# Substitutions in a minibinder for a FeoA-like protein

The target, a bacterial ferrous iron transporter FeoA-like domain-containing protein: MTLADLKVGNRARIVELAGEDETVERLMEMGLTEGTEFSLVRFAPLGDPLEIKTRGYHLSLRKADAANIKVEPING

The starting binder, 69 residues long: QRKEPYEYLMISRENFTVFIEVYEDENGKPIYDPFIYDKDGNLVRKADDGEFKSEVDAIKFGMEFLEEQ

Modelled complex:
Amino acid sequence: MTLADLKVGNRARIVELAGEDETVERLMEMGLTEGTEFSLVRFAPLGDPLEIKTRGYHLSLRKADAANIKVEPING
Amino acid sequence: QRKEPYEYLMISRENFTVFIEVYEDENGKPIYDPFIYDKDGNLVRKADDGEFKSEVDAIKFGMEFLEEQ
């Protein structure tokens, strides 16, 4: 599943970054790497971009970029 | 001459928010202008208009500021 498949309030861990090299580099520069845990905080009013929280940052992500982030849910 | 932005990226941490505005130059190529605001809405840092033609570089500009704080 990808980050784009999550619902508000879900927590997950990044297991793989897919996509073109530039996309992966952008995601890594924002601190989104394999093993990173995060929560989905909200969607913008139009459903894109979305907002996540990780390690004290709130980040907006395009839904298309979120679809390149493979995740596994965290259930506690 | 700066065109109307069509997209933005937001990164915020505790006391600061980075907005990166995305627009096209005269040749149709994307430009990424980072602006950093404090929690009161004051602009505290920006790059020169059109300095970044790479989204990664604009993100680095904002992240370096946030990490300095």

The site has two parts. A target strand carrying Tyr57, His58, Leu59 and Ser60 pairs with the binder's first strand, with target Arg62 in a nearby loop. A target helix presents Glu22, Glu25, Arg26, Glu29 and Met30 beside the binder's helix.

All structures and binding changes here are computed, not measured. Each candidate makes substitutions in the parent, the best binder so far, and is compared with it.

## Candidate 1

Would Ser54 to Arg tighten or loosen the predicted grip on the target?

Tighten it, by a lot. Ser54 sits in a binder loop with no steady target contact, whereas Arg54 forms a salt bridge with target Glu25. Its length and positive charge probably suit this acidic stretch of helix. This candidate becomes the parent.

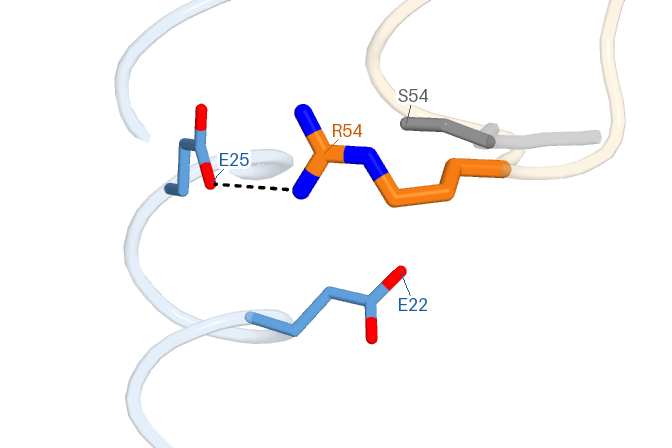
Ser54 to Arg near target Glu22 and Glu25, with the old side chain gray, the new one orange and target residues blue. In every panel, a dashed line is a polar contact in that particular model; the text counts only contacts that most of the models share.

## Candidate 2

What do Arg54 to Tyr, Val56 to Asn and Ile59 to Trp do to predicted affinity?

They reduce it sharply, and no reliable complex emerges. In the parent, Arg54 pairs with target Glu25, while Val56 and Ile59 of the binder helix together cover target Glu25, Arg26, Glu29 and Met30. Lost charge, added polarity or crowding could each be responsible.

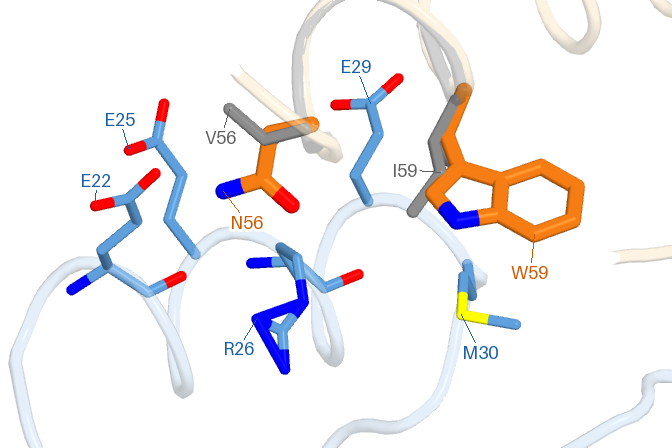
Ile59 to Trp and Val56 to Asn, overlaid on the parent's pose, with target Glu25, Arg26, Glu29 and Met30.

## Candidate 3

How would you expect Val56 to Leu to affect the binder's hold?

The modelled hold loosens. Like valine, leucine lies against target Glu25, Arg26 and Glu29, but binder Arg54 switches its salt bridge from target Glu25 to Glu22. The larger side chain may disturb the local fit.

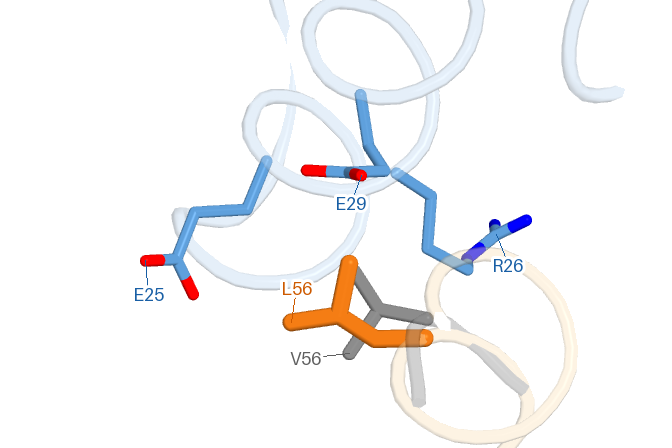
Val56 to Leu, with target Glu25, Arg26 and Glu29.

## Candidate 4

With Ile11 to Val, Arg13 to Lys and Glu67 to Phe, is binding predicted to be tighter than the parent's?

No, it is predicted to be weaker. On the first strand, position 11 trades target Met30 for Tyr57 while keeping Leu59, and position 13 stays against target Tyr57. In the binder helix, Phe67 rests on that tyrosine, which Glu67 only grazed, and Leu66 loses contact with it. Either rearrangement could be costly.

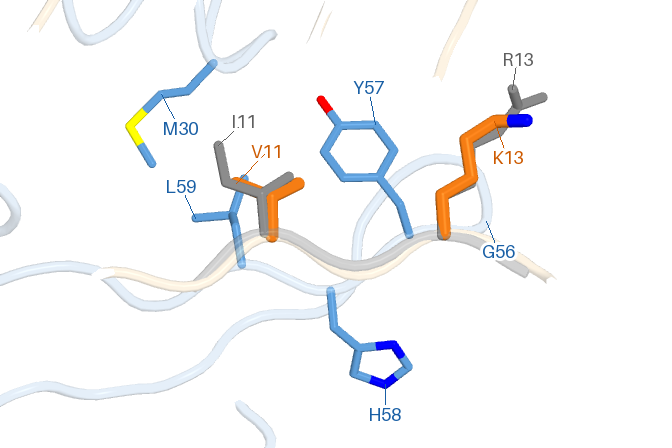
Ile11 to Val and Arg13 to Lys, with target Met30, Tyr57 and Leu59.

## Candidate 5

Would Lys60 to Arg tighten or loosen the modelled grip?

Neither, likely. Lys60, on the binder helix, forms a salt bridge with target Glu25 and leans on Glu29. Arginine keeps both contacts and adds a bridge to Glu29, with no evident benefit. The parent keeps lysine.

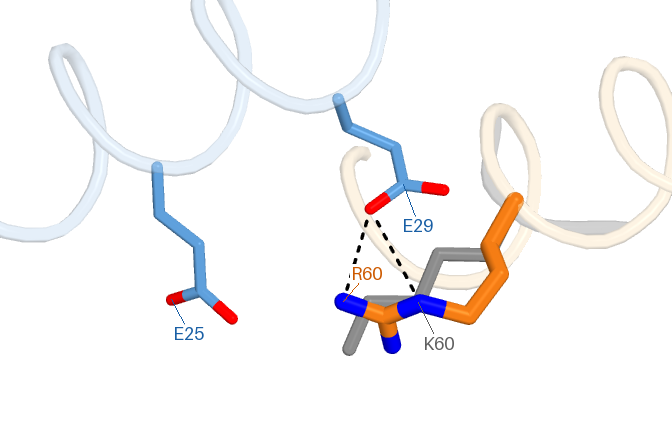
Lys60 to Arg, with target Glu25 and Glu29.

## Candidate 6

What happens to computed affinity with Ser12 to Asn, Arg54 to Leu and Lys60 to Ala?

It falls steeply, and the binder's placement becomes uncertain. Parent residues Arg54 and Lys60 both pair with target Glu25, so removing both charges is a plausible cause. Binder Ser12 bonds backbone to backbone with target His58, and its replacement may also contribute.

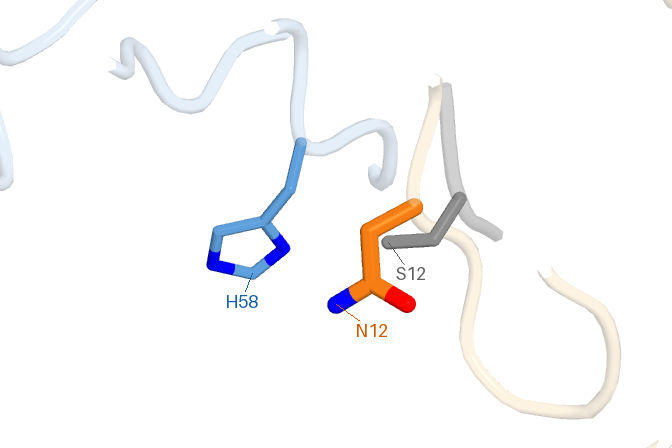
Ser12 to Asn, overlaid on the parent's pose, with target His58.

## Candidate 7

Arg54 to Leu alone: good idea or bad idea for predicted binding?

Bad idea; predicted binding drops. The salt bridge to target Glu25 disappears, and leucine finds no lasting contact in its place. This supports a role for positive charge in the binder loop.

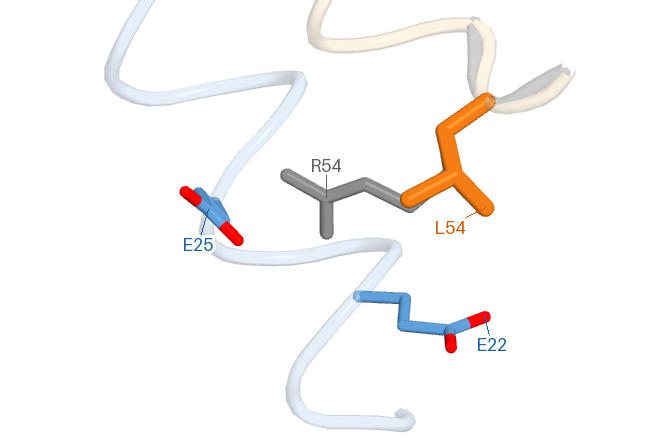
Arg54 to Leu, with target Glu22 and Glu25.

## Candidate 8

What would you expect Val22 to Trp, Arg54 to Lys and Lys60 to His to do to the hold?

The predicted hold loosens greatly, leaving no dependable pose. Val22, on the binder's second strand, only brushes target Arg62, and tryptophan is much bulkier. The other substitutions alter both partners of target Glu25. Their separate effects cannot be told apart here.

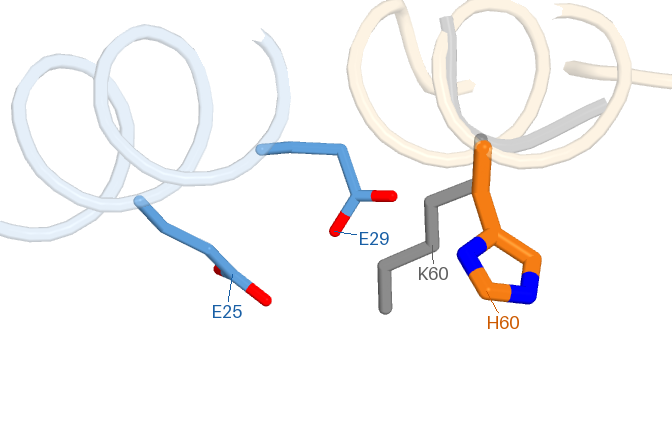
Lys60 to His, with target Glu25 and Glu29.

## Candidate 9

Is the Arg13 to Lys variant predicted to bind more tightly than the parent?

No, about as tightly. Either side chain extends from the first strand to lie against target Tyr57, suggesting that these two long, positive residues serve similarly. Arg13 stays.

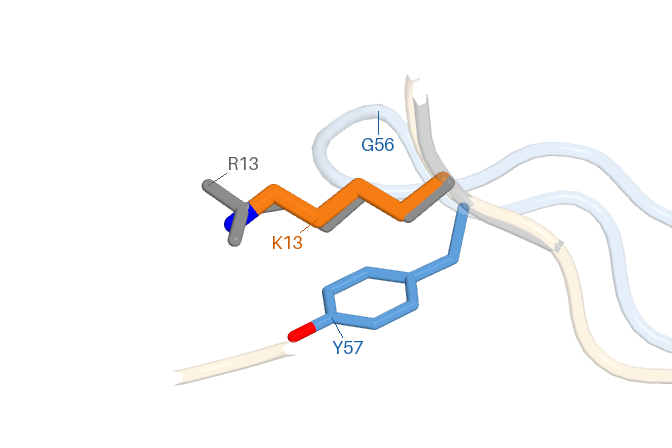
Arg13 to Lys, with target Gly56 and Tyr57.

## Candidate 10

Would Val56 to Glu strengthen or weaken the computed grip?

Weaken it severely, with no trustworthy complex to inspect. Valine nestles against target Glu25, Arg26 and Glu29. A glutamate there would bring extra length and a negative charge close to two target acids, which probably repel it.

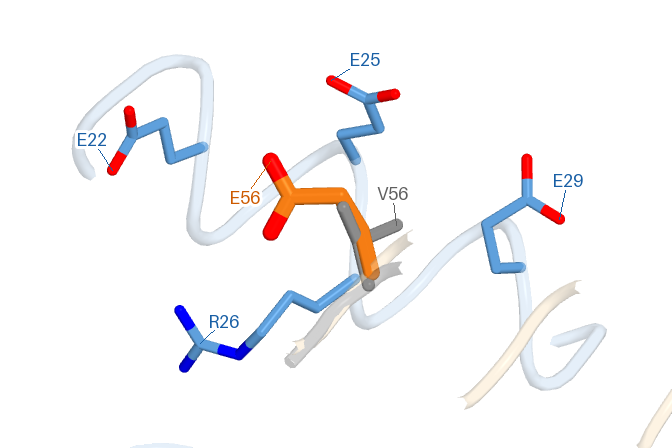
Val56 to Glu, with target Glu22, Glu25, Arg26 and Glu29.

## Candidate 11

What does Met63 to Gln do to predicted affinity?

It reduces it greatly, and the binder cannot be placed with confidence. Met63, on the binder helix, rests against target Tyr57. Glutamine is similar in size but polar, so the aromatic ring seems to favor a hydrophobic partner here.

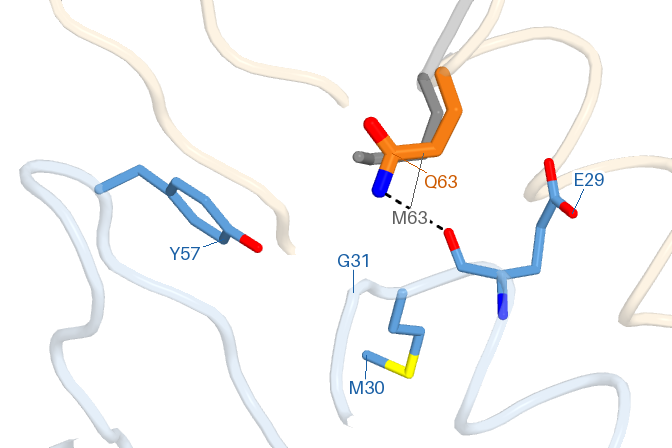
Met63 to Gln, with target Glu29, Met30 and Tyr57.

## Candidate 12

Is Glu55 to Ile a good or a bad idea for modelled binding?

A bad one; modelled binding drops far, and no clear pose remains. From the binder helix, Glu55 lies along target Arg26 and forms salt bridges with it and Arg62. Isoleucine cannot balance those positive charges, which likely explains the loss.

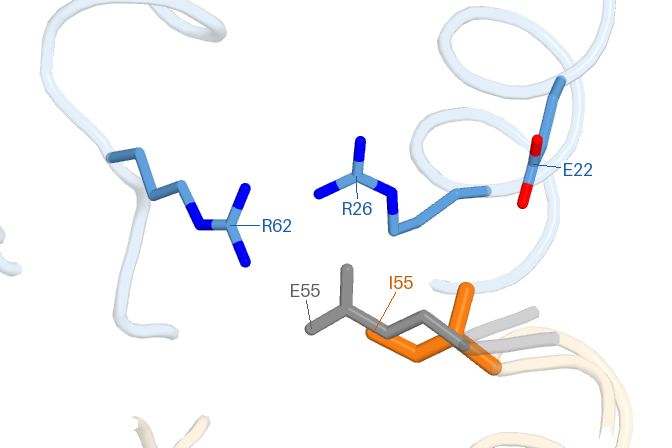
Glu55 to Ile, with target Glu22, Arg26 and Arg62.

## Candidate 13

Would you expect Leu66 to Ile to change the binder's hold?

Yes, the computed hold becomes much looser, with no reliable placement. Leu66, late in the binder helix, touches target Tyr57. Isoleucine branches closer to the backbone and may fit the ring or the helix less well, though the contacts do not explain so large a loss.

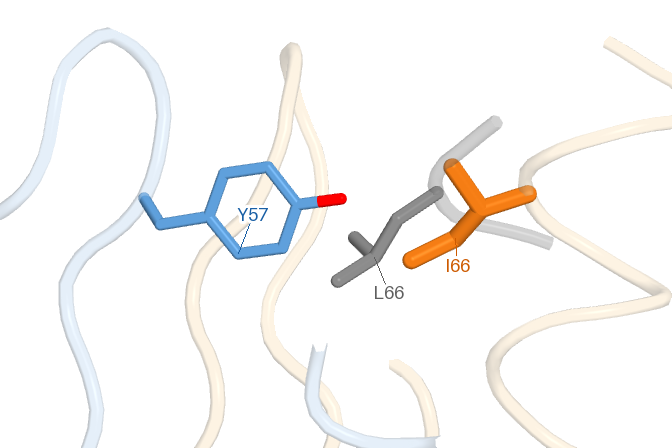
Leu66 to Ile, with target Tyr57.

## Candidate 14

Do Glu7 to Asp, Asp40 to Asn and Arg54 to Ser give tighter predicted binding than the parent's?

No, far weaker. On the first strand, Asp7 keeps the salt bridge to target Arg62 but loses glutamate's packing against it. Binder loop position 40 has no steady contact either way, and binder Leu9 gains one with target Met30. Ser54 gives up the bridge to target Glu25, reversing candidate 1, which may account for much of the drop.

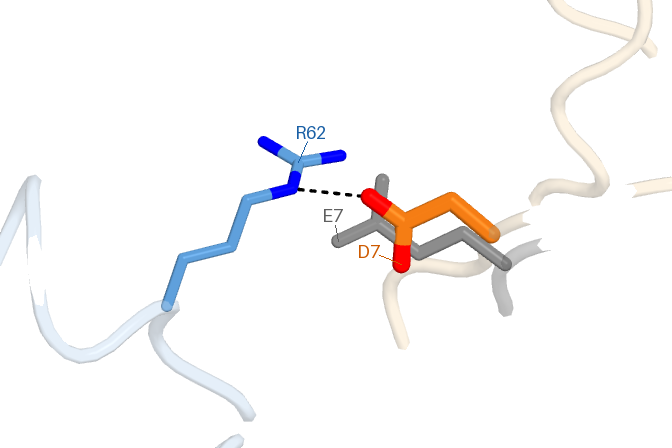
Glu7 to Asp, with target Arg62.

## Candidate 15

Would Val22 to Leu, Glu55 to Arg and Val56 to Ala tighten or loosen the predicted grip?

Loosen it greatly, leaving the pose unresolved. Arg55 would put a positive charge where glutamate paired with target Arg26 and Arg62, and Ala56 would offer the target helix less surface. Val22 hardly reaches target Arg62. Repulsion is plausible, but no substitution is isolated.

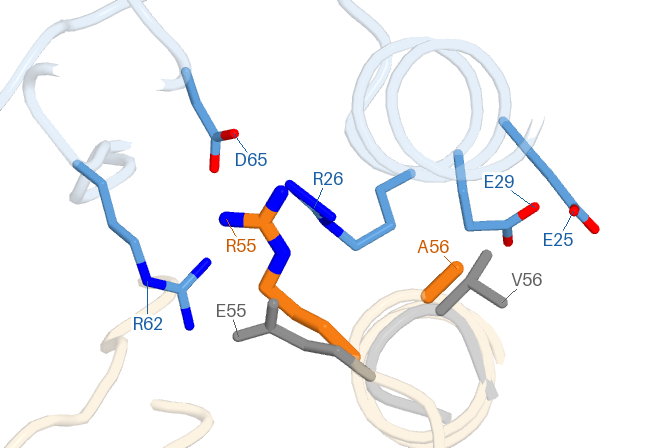
Glu55 to Arg and Val56 to Ala, overlaid on the parent's pose, with target Glu25, Arg26, Glu29 and Arg62.

## Candidate 16

What does Met10 to Glu do to computed affinity?

It leaves it about the same. This strand position loses its packing against target Glu51 but keeps its backbone hydrogen bonds with target Ser60. The backbone seems to matter more here than the side chain. Met10 stays.

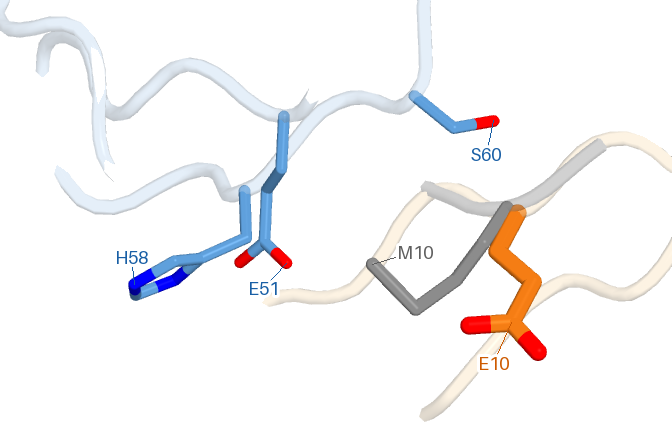
Met10 to Glu, with target Glu51, His58 and Ser60.

## Candidate 17

Ser12 to Pro: good idea or bad idea for predicted binding?

Bad idea; predicted binding plunges, and no convincing complex forms. Ser12 pairs with the backbone of target His58. Proline lacks an amide hydrogen and constrains the chain, so it probably disrupts the strand pairing.

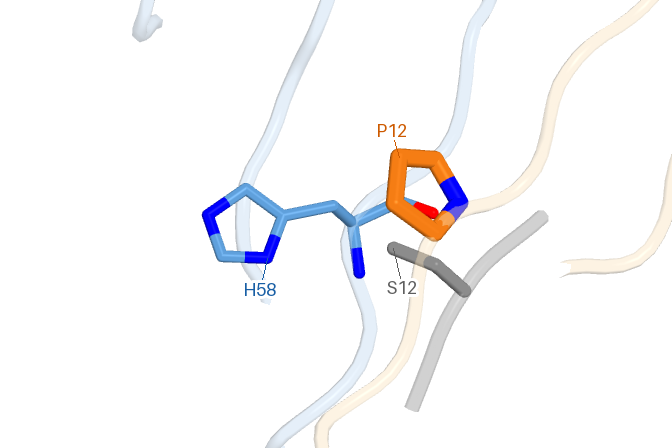
Ser12 to Pro, overlaid on the parent's pose, with target His58.

## Candidate 18

How would you expect Lys3 to Pro, Phe35 to Val and Lys60 to His to affect the hold?

The modelled hold tightens. His60 gives up lysine's salt bridge to target Glu25, stays against Glu29 and adds a hydrogen bond to it. Binder positions 3, in a loop, and 35, on the third strand, have no steady target contact before or after, but could act through the fold. His60 also appears in the much weaker prediction for candidate 8, and no substitution earns the credit alone. All three carry forward.

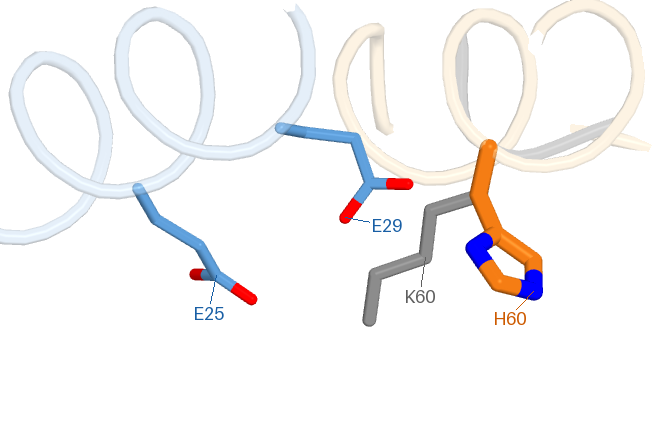
Lys60 to His, with target Glu25 and Glu29.

## What the target favors

Candidate 18 is the best overall, with far stronger predicted binding than the start. It combines Lys3 to Pro, Phe35 to Val, Ser54 to Arg and Lys60 to His.

Its sequence: QRPEPYEYLMISRENFTVFIEVYEDENGKPIYDPVIYDKDGNLVRKADDGEFKREVDAIHFGMEFLEEQ

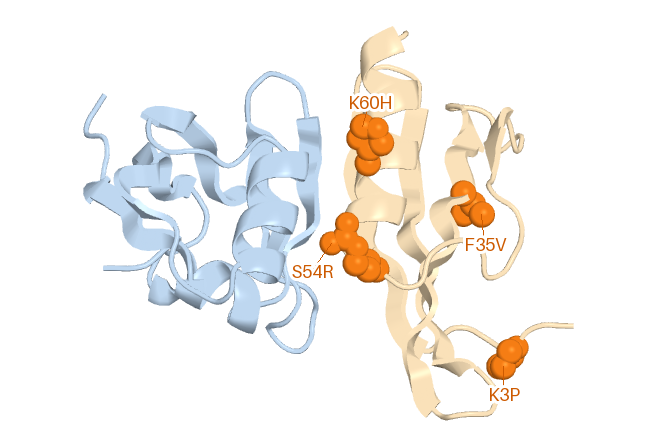
The final complex, with the target pale blue, the binder pale orange and side chains that differ from the start as orange spheres.

The predictions favor a binder strand whose backbone at positions 10 and 12 pairs with target Ser60 and His58. Alongside, binder Glu7 meets target Arg62 and binder Ile11 meets target Leu59. Position 10 accepts Met or Glu, and position 13 accepts Arg or Lys.

They also favor matched charges: binder Arg54 for target Glu25, and binder Glu55 for target Arg26 and Arg62. Binder position 60 suits a positive or hydrogen-bonding side chain near target Glu29. Hydrophobic residues complete the interface, with binder Val56 and Ile59 against the target helix, and binder Met63 and Leu66 against target Tyr57.

The predictions argue against proline at binder position 12, removing the charge at 54 or 55, a larger or acidic residue at 56, polar glutamine at 63, and even the modest change to isoleucine at 66.